Shaping a minibinder for a rubrerythrin domain

The starting design is a 72-residue minibinder that lays two helices across a mostly helical face of its target, the rubrerythrin diiron-binding domain-containing protein from Mesotoga.

Target sequence: MITVGDMLDIALRIESVGYSYYQKLSEKTSGEVKSLFVKLATQEREHAAVFRKMLKDADNSLIAKDWEDNVGYLKSYAEISIFPRTESIDVPDNINKAISSAVEVEKDSIIFYSDLSSFIPDCKELKDIIEEERRHLHDLVKLYGSI

Starting binder sequence: ESEEDERDFELLKILFRLAREQFQKIIKAKQNGGDPKKIRAYFRRKRMLKQQIREVEERLLRRAAERKKAAQ

Folding the sequences together gives this model.
């Protein structure tokens, strides 16, 4: 059984973990590469704030009561958080591996937030977040080729 | 900067849109009491689109890595 609030809570976790991940990458890098990770971390924090506000205002009507075949699908979204839930975020020592992992998370976030948008119609903030996640994907791929 | 990269980024935009459209079909079908077999087909197609997105992503990263090695 899944509500819009459950999906927003997952989105909030994705963005919060993403903030920590990019923050740690910025600490390991310098110059323009560091500047990009700082920008990404800042935007993830802003997205978390947006999702937190949406969660406070959410209509918690059930959206997946009869979605038995979808339980595995929605559980996979709940497991998008690919980072440890412990006191520290584990960032790969190899920067290229760290970037490719981030590309995977950004891709999954775009798909998840697009699905979420089906339950929150006409939400400009969510549309803007999805577009920013697409730009993250683009920028990370370009960075991967330049490091 | 390659034309292949530009085409793949445009393809990603299309694939993301198609995946969203499949999900909207699932929602509409569930609201209308639709045939479970059709709903499963929509989910299967969405999963195939997700795999296509992953393949395009991997191709982009592979080309980027190969260009870097060639420039060294």
């Amino acid at each position: 059984m899944i509500t819009v609030g459950d999906m927003l809570d997952i989105a909030l976790r994705i963005e919060s973990v993403g903030y920590s991940y990019y923050q740690k990458l910025s600490e390991k890098t310098s110059g323009e590469v560091k500047s990009l990770f700082v920008k990404l971390a800042t935007q993830e924090r802003e997205h978390a704030a947006v999702f937190r506000k949406m969660l406070k205002d959410a209509d918690n009507s059930l959206i997946a009561k009869d979605w038995e075949d979808n339980v595995g699908y929605l559980k996979s979204y709940a497991e998008i958080s690919i980072f440890p839930r412990t006191e520290s975020i584990d960032v790969p020592d190899n920067i290229n591996k760290a970037i490719s992992s981030a590309v995977e998370v950004e891709k999954d976030s775009i798909i998840f937030y697009s699905d979420l948008s089906s339950f929150i119609p006409d939400c400009k903030e969510l549309k803007d977040i999805i577009e920013e996640e697409r730009r993250h994907l683009h920028d990370l791929v370009k960075l991967y080729g330049s490091i | 900067e390659s034309e292949e990269d530009e085409r793949d980024f445009e393809l990603l935009k299309i694939l993301f849109r198609l995946a969203r459209e499949q999900f909207q079909k699932i929602i509409k079908a569930k609201q209308n009491g639709g045939d479970p077999k059709k709903i499963r087909a929509y989910f299967r197609r969405k999963r195939m689109l997700k795999q296509q997105i992953r393949e395009v992503e991997e191709r982009l990263l592979r080309r980027a890595a190969e260009r870097k090695k060639a420039a060294q």

On the binder's first helix, Phe9 rests on target His138 and Val141, Phe16 on target Lys107, Ile110, Ile111 and Leu137, and Phe23 among target Trp67, Tyr73, Asp115, Ser118 and Phe119. The second helix runs past the target's charged Glu104 and Lys107 to its C-terminus.

All structures and outcomes here are computed, with each effect judged by comparing predicted interfaces, and nothing is measured. Each round swaps binder residues in the baseline, the best design so far, which changes only when a variant beats it.

Does swapping Lys30 to Val and Arg54 to Asp improve binding, or is it a liability? It is a predicted liability. On the first helix, Val30 leaves target Trp67 for target Ala64. On the second, Asp54 trades a salt bridge with target Glu104 for one with Lys107, but nears the like-charged Asp108. Binder Lys46 also loses its hydrogen bond to target Tyr73.

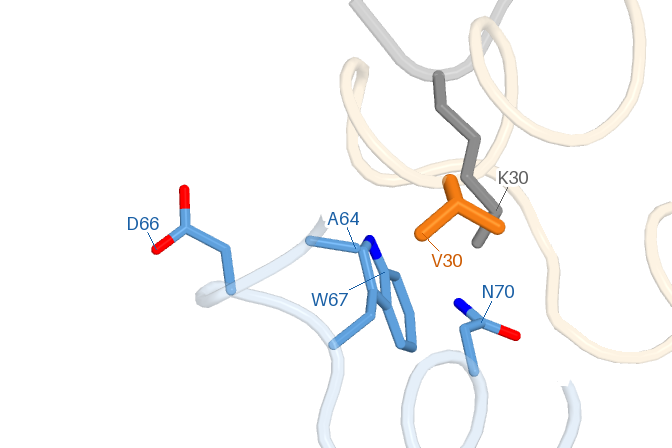
Lys30 to Val near target Trp67 and Ala64, with the old side chain gray, the new one orange and target residues blue. The close-ups each come from a single predicted structure, whose polar contacts are dashed; the text follows the consensus of the predictions, so the two can differ.

Would a variant with Leu12 to Lys, Phe43 to Leu and Glu57 to His bind better or worse? Far worse, by prediction, with no reliable placement on the target. Leu12 only grazed target Leu137, while Phe43 lay against target Asn70 and Tyr73, and Glu57 against Val103 and Lys107. Any of the swaps could be responsible.

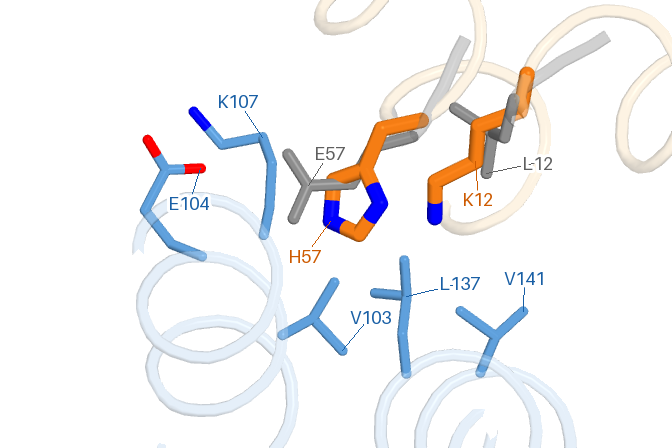
Glu57 to His and Leu12 to Lys, overlaid on the baseline pose near target Lys107 and Leu137.

Does binding rise after Arg20 to Met and Phe23 to Tyr? No, predicted binding falls sharply, and no dependable pose emerges. Arg20 rested on target Ser114, and Phe23 filled a largely aromatic pocket. Tyrosine's added hydroxyl may fit poorly there, though Met20 could share the blame.

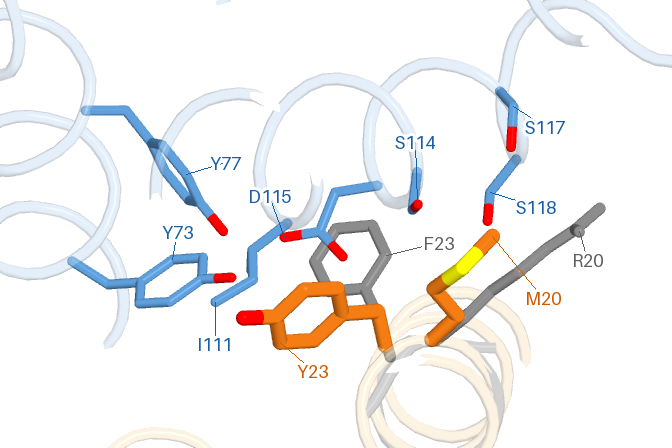
Phe23 to Tyr and Arg20 to Met, overlaid on the baseline pose near target Tyr73 and Ser114.

Do Arg54 to Asp and Lys69 to Ala help or hinder? They improve predicted binding, and both enter the baseline. Position 69, late in the second helix, has no lasting target contact either way. Asp54 replaces a positive charge beside target Lys107 with a salt bridge, which binder Glu57 now also forms. That relief may outweigh the new repulsion from target Glu104. The first round also had Asp54, which casts suspicion on its companion there, Val30.

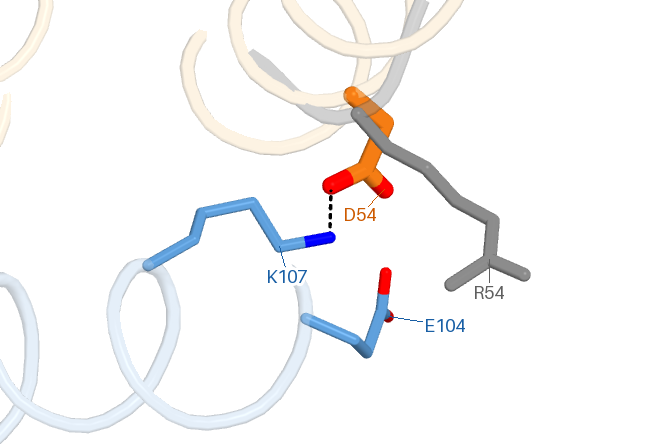
Arg54 to Asp beside target Glu104 and Lys107.

Would Phe23 to Tyr with Lys50 to Phe bind better or worse than this baseline? The prediction is far worse, with no settled pose. Lys50 lay on target Ile111 and paired with Asp108, a salt bridge phenylalanine cannot make. Tyr23 has now failed with different companions, suggesting that its pocket dislikes the hydroxyl.

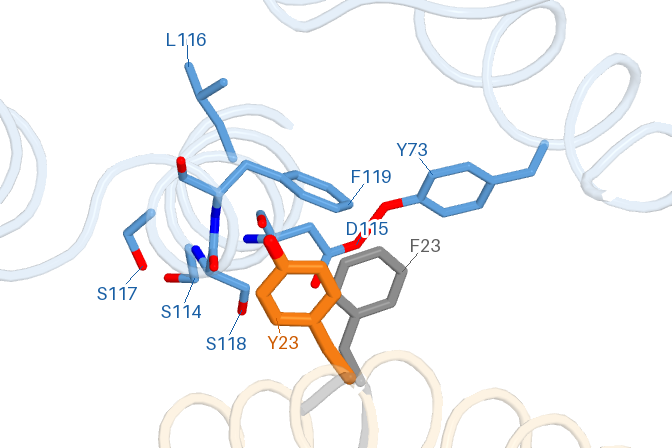
Phe23 to Tyr, overlaid on the baseline pose near target Tyr73, Asp115 and Phe119.

Does binding rise after Phe9 to Trp, Lys13 to Asp and Arg20 to Leu? Yes, it is predicted to rise, and these first-helix swaps all join the baseline. The larger Trp9 ring keeps target His138 and Val141 and adds Leu137. Lys13 only brushed target Arg134, whereas the oppositely charged Asp13 forms a salt bridge with it. Leu20 still rests on target Ser114. No swap can be credited alone.

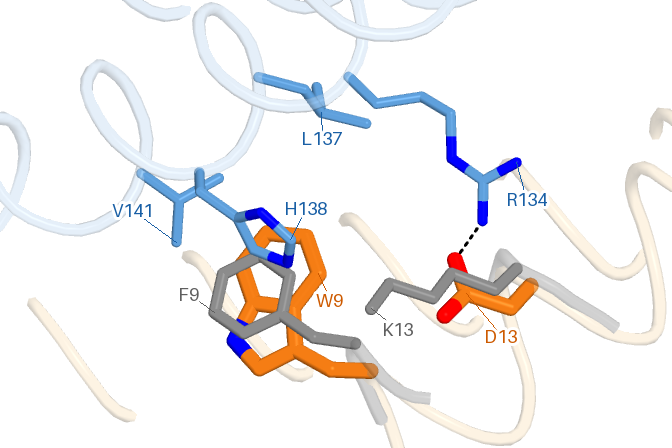
Phe9 to Trp and Lys13 to Asp near target Arg134, Leu137, His138 and Val141.

Are Leu20 to Tyr, Ala64 to Pro and Ala65 to Thr an improvement or a liability? They are a liability in the model. Tyr20 keeps target Ser114, Pro64 settles on target Gly145, and Thr65 skims target Tyr144. Elsewhere, binder Ile26 and Lys30 lose target Trp67. Proline lacks the backbone hydrogen a helix needs, so it may unsettle the second helix.

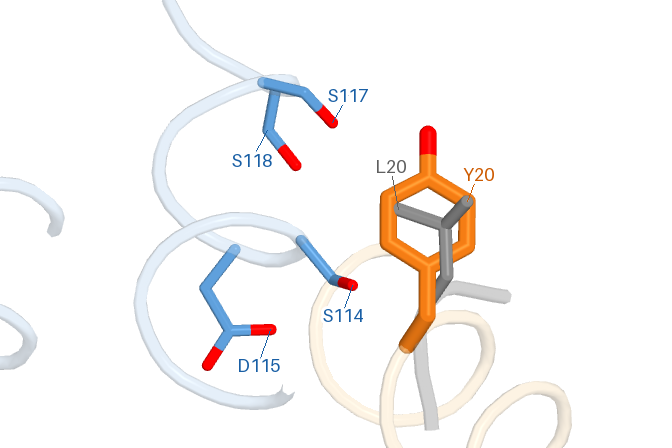
Leu20 to Tyr near target Ser114 and Ser118.

Would Glu1 to Leu, Leu20 to Ile and Gln24 to Met bind better or worse? Far worse, as modelled. At the binder's tip, Leu1 loses a faint contact with target Lys142. Ile20 stays on target Ser114, and Met24 sits more closely on Ser118 than glutamine did. These small shifts do not explain so large a drop.

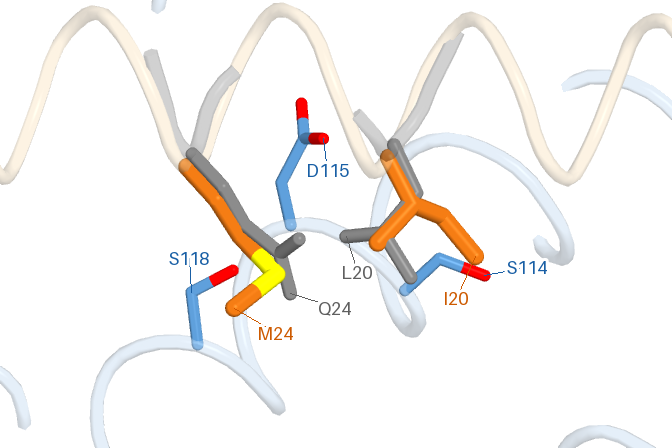
Leu20 to Ile and Gln24 to Met near target Ser114 and Ser118.

Does binding rise after Asp13 to Thr, Glu57 to Leu and Leu61 to Ile? No, predicted binding stays about flat, and the baseline stands. Thr13 and Leu57 give up salt bridges with target Arg134 and Lys107, while Leu57 adds packing on target Val103. Ile61 keeps target Val141 and Tyr144. The bridges may be dispensable, or the nonpolar contact may compensate.

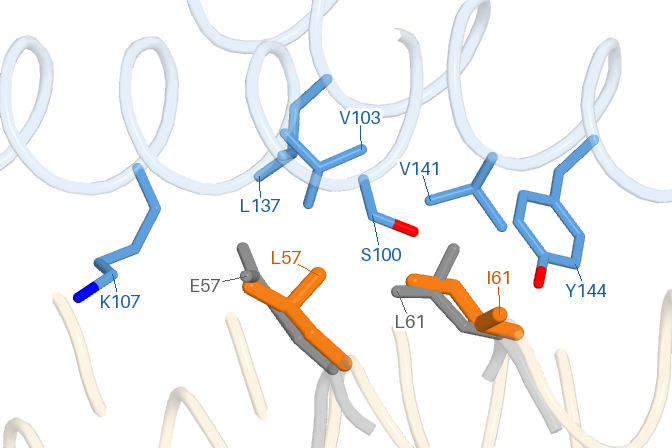
Glu57 to Leu and Leu61 to Ile near target Val103, Lys107, Val141 and Tyr144.

Do Lys30 to Arg and Lys68 to Arg help or hinder? Neither; their computed effect is neutral. Both keep their charge. Arg30 slips off target Trp67, so that contact seems optional. Near the end of the second helix, Arg68 still lies along the target's C-terminus, moving a backbone hydrogen bond from target Ile147 to Tyr144.

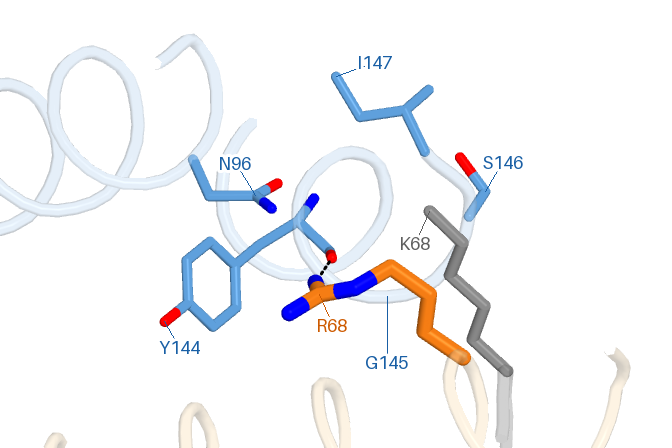
Lys68 to Arg near target Tyr144, Gly145 and Ile147.

Would Phe43 to Val with Glu57 to Gln bind better or worse? About the same, according to the prediction. The smaller Val43 loses target Trp67 and Asp69, suggesting that a ring is not required at this end of the second helix. Uncharged Gln57 sheds both the salt bridge with target Lys107 and the repulsion from Glu104, which may cancel out.

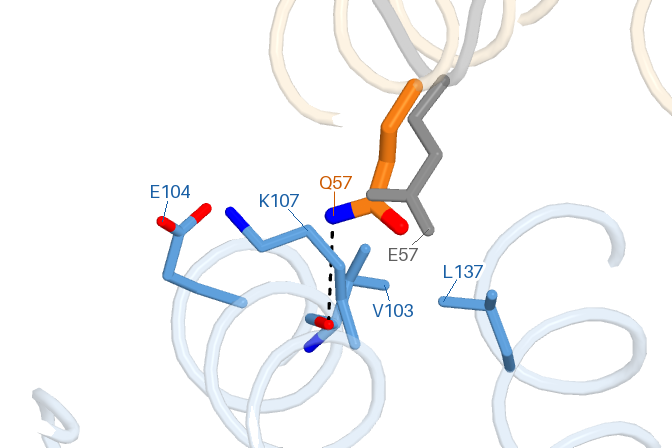
Glu57 to Gln near target Val103, Glu104, Lys107 and Leu137.

Does binding rise after Phe23 to Ile and Phe43 to Glu? No, it falls steeply in the prediction, leaving no trustworthy pose. Branched isoleucine probably cannot fill the aromatic pocket as a flat ring does. Glu43 could also hurt by putting a negative charge where phenylalanine touched target Asp69.

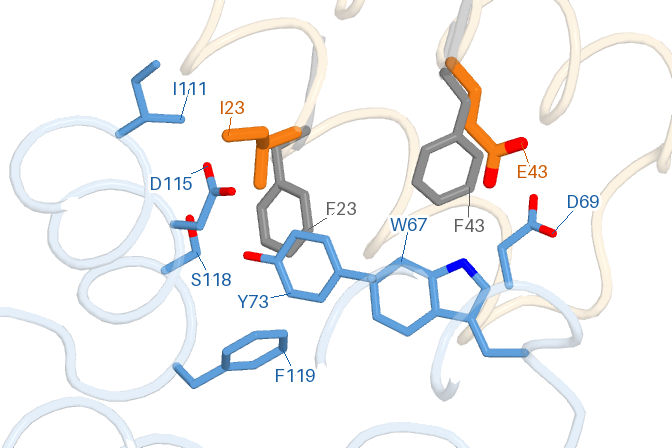
Phe23 to Ile and Phe43 to Glu, overlaid on the baseline pose near target Trp67, Asp69 and Phe119.

Are Lys30 to Ile and Asp54 to Ser an improvement or a liability? Neither; they are predicted to be neutral. Ile30 keeps target Trp67 and adds target Ala64. Ser54 replaces the salt bridge with hydrogen bonds to target Glu104 and Lys107. Removing arginine from position 54 may therefore matter more than supplying a negative charge.

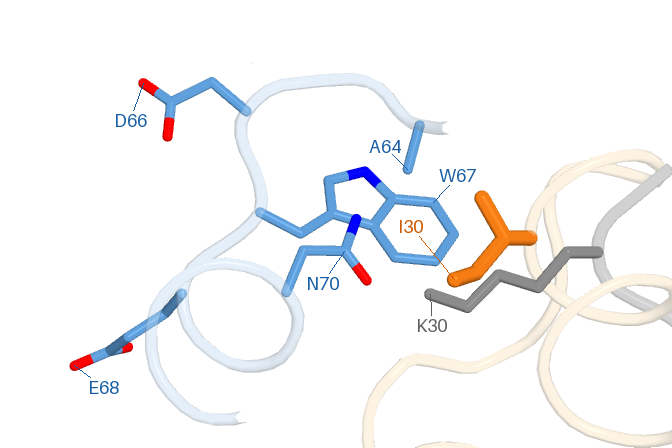
Lys30 to Ile near target Ala64 and Trp67.

Would Phe16 to Glu, Leu20 to Gln and Lys68 to Asn bind better or worse? Predicted binding is far worse. Glu16 abandons the patch around target Ile110, Ile111 and Leu137 to pair with Arg134, which binder Asp13 loses. Gln20 hydrogen bonds to target Ser114 and Ser117, and Asn68 to the backbone of target Lys142 and Tyr144. The new polar contacts probably cannot repay the lost burial of Phe16.

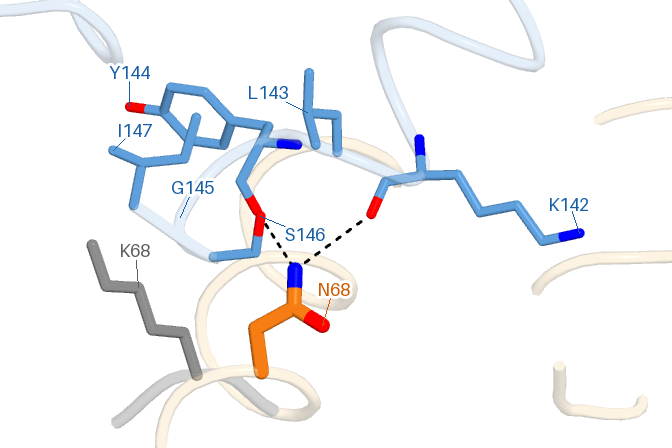
Lys68 to Asn near target Lys142, Tyr144 and Gly145.

Does binding rise after Asp13 to Tyr and Glu57 to Asp? No, it stays roughly level in the model. Tyr13 lies against target Arg134 in place of the salt bridge, a common arrangement for aromatic rings. The shorter Asp57 still pairs with target Lys107 but no longer reaches Leu137. Both positions appear flexible.

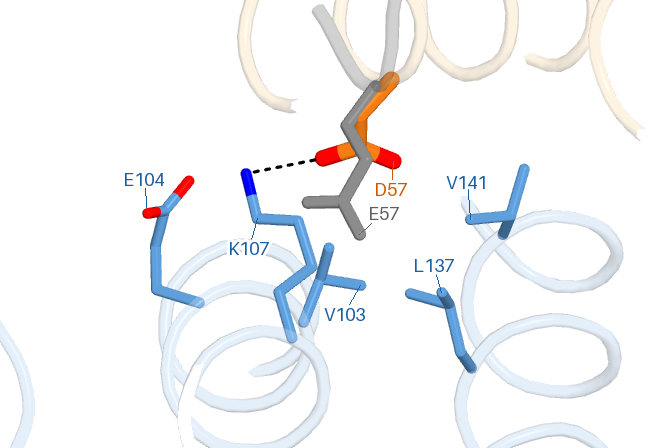
Glu57 to Asp near target Lys107 and Leu137.

Do Glu57 to Arg, Leu60 to Glu and Leu61 to Val help or hinder? They are a severe predicted liability, and the binder finds no convincing position. Arg57 would put a positive charge by target Lys107. Glu60 adds charge where leucine grazed target Val141, and Val61 offers less to cover Val141 and Tyr144. Each is a plausible cause.

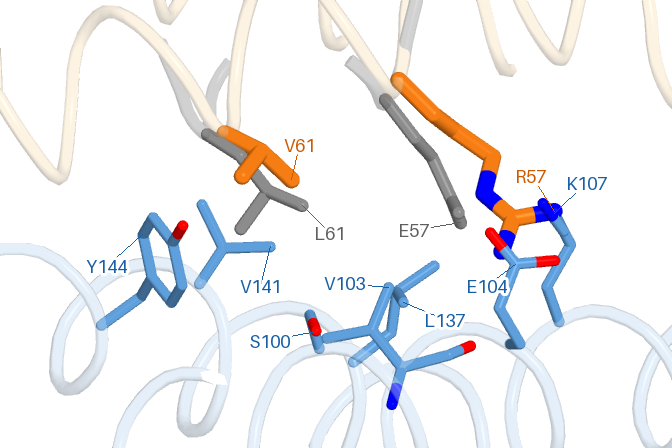
Glu57 to Arg and Leu61 to Val, overlaid on the baseline pose near target Lys107, Val141 and Tyr144.

Would Trp9 to Tyr, Ile27 to Thr and Ala65 to Val bind better or worse? Far worse, by prediction, with the pose uncertain. Trp9 covered target Leu137, His138 and Val141, and Ile27 met target Phe119, so smaller, more polar replacements may loosen both ends of the first helix. Ala65 only skimmed the target, though valine suits a helix less well.

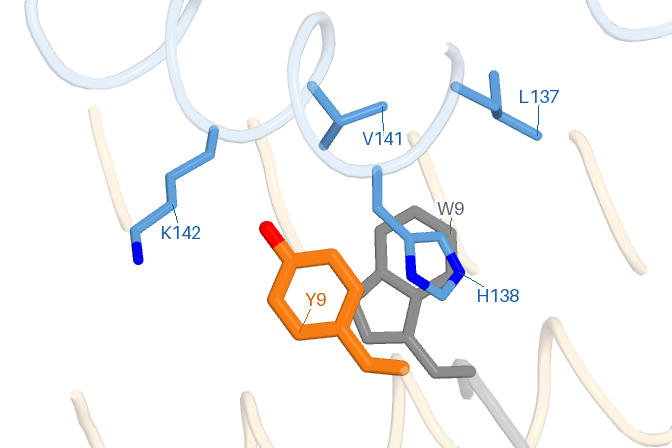
Trp9 to Tyr near target Leu137, His138 and Val141.

Does binding rise after Ile53 to Leu, Leu61 to Lys and Ala64 to Pro? No, predicted binding falls. Leu53 loses isoleucine's packing on target Lys107. Lys61 gains a hydrogen bond to target Ser100 but brings charge near the nonpolar Val141 and Tyr144. Pro64 only brushes target Gly145 and may again disturb the second helix.

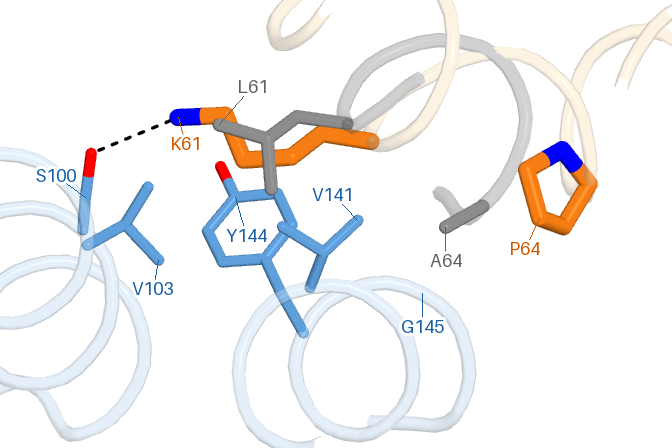
Leu61 to Lys and Ala64 to Pro near target Ser100, Val141, Tyr144 and Gly145.

Are Phe43 to Pro and Asp54 to Tyr an improvement or a liability? They are a large predicted liability, with no reliable pose. Pro43 removes the ring from target Trp67 and Asp69, but valine was tolerated there, so helix distortion is a likelier problem. Bulky Tyr54 cannot keep the salt bridge with target Lys107 and may crowd that site.

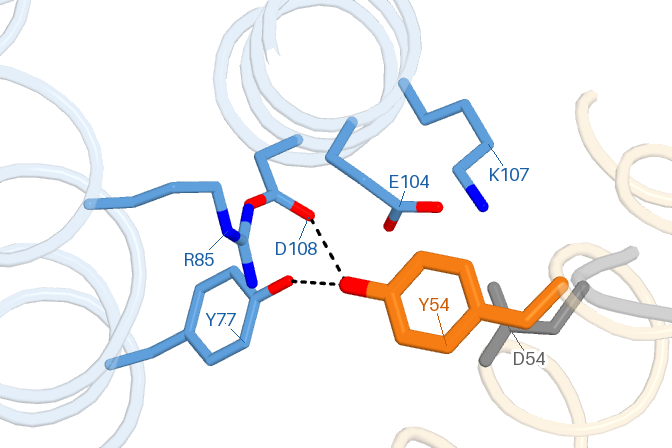
Asp54 to Tyr, overlaid on the baseline pose near target Glu104, Lys107 and Asp108.

The best design overall comes from the sixth round and carries Phe9 to Trp, Lys13 to Asp, Arg20 to Leu, Arg54 to Asp and Lys69 to Ala. Its interface is confidently modelled, and it is predicted to bind better than the start.

Final binder sequence: ESEEDERDWELLDILFRLALEQFQKIIKAKQNGGDPKKIRAYFRRKRMLKQQIDEVEERLLRRAAERKAAAQ

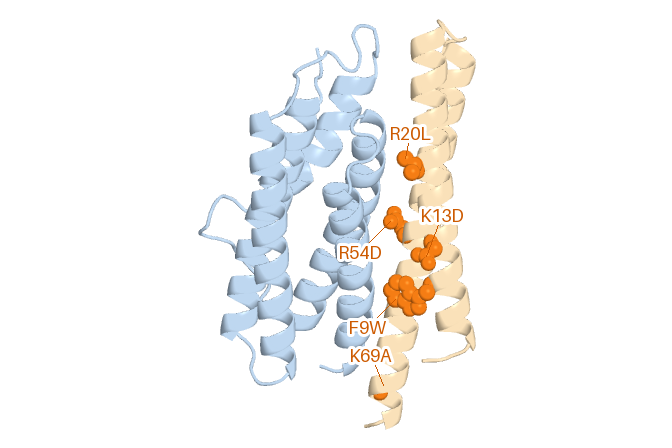
The final complex, with the target pale blue, the binder pale orange and the changed side chains as orange spheres.

Because the swaps came in groups, the lessons for single positions are inferences. The predictions favor a nonpolar stripe along the binder's first helix: Trp9 over target Leu137, His138 and Val141, Phe16 on the patch around target Ile110 and Ile111, Leu20 by target Ser114, Phe23 in the aromatic pocket, and Ile27 against target Phe119. On the second helix, they favor leucine or isoleucine at 61 against target Val141 and Tyr144, and a small acidic or polar residue at 54 beside target Lys107.

Binder positions 13, 30, 43, 57 and 68 accept some variety, and individual salt bridges appear replaceable. The predictions argue against replacing Phe16 or Phe23, making the nonpolar contacts more polar, putting arginine at 54 or 57 near target Lys107, and placing proline in the second helix.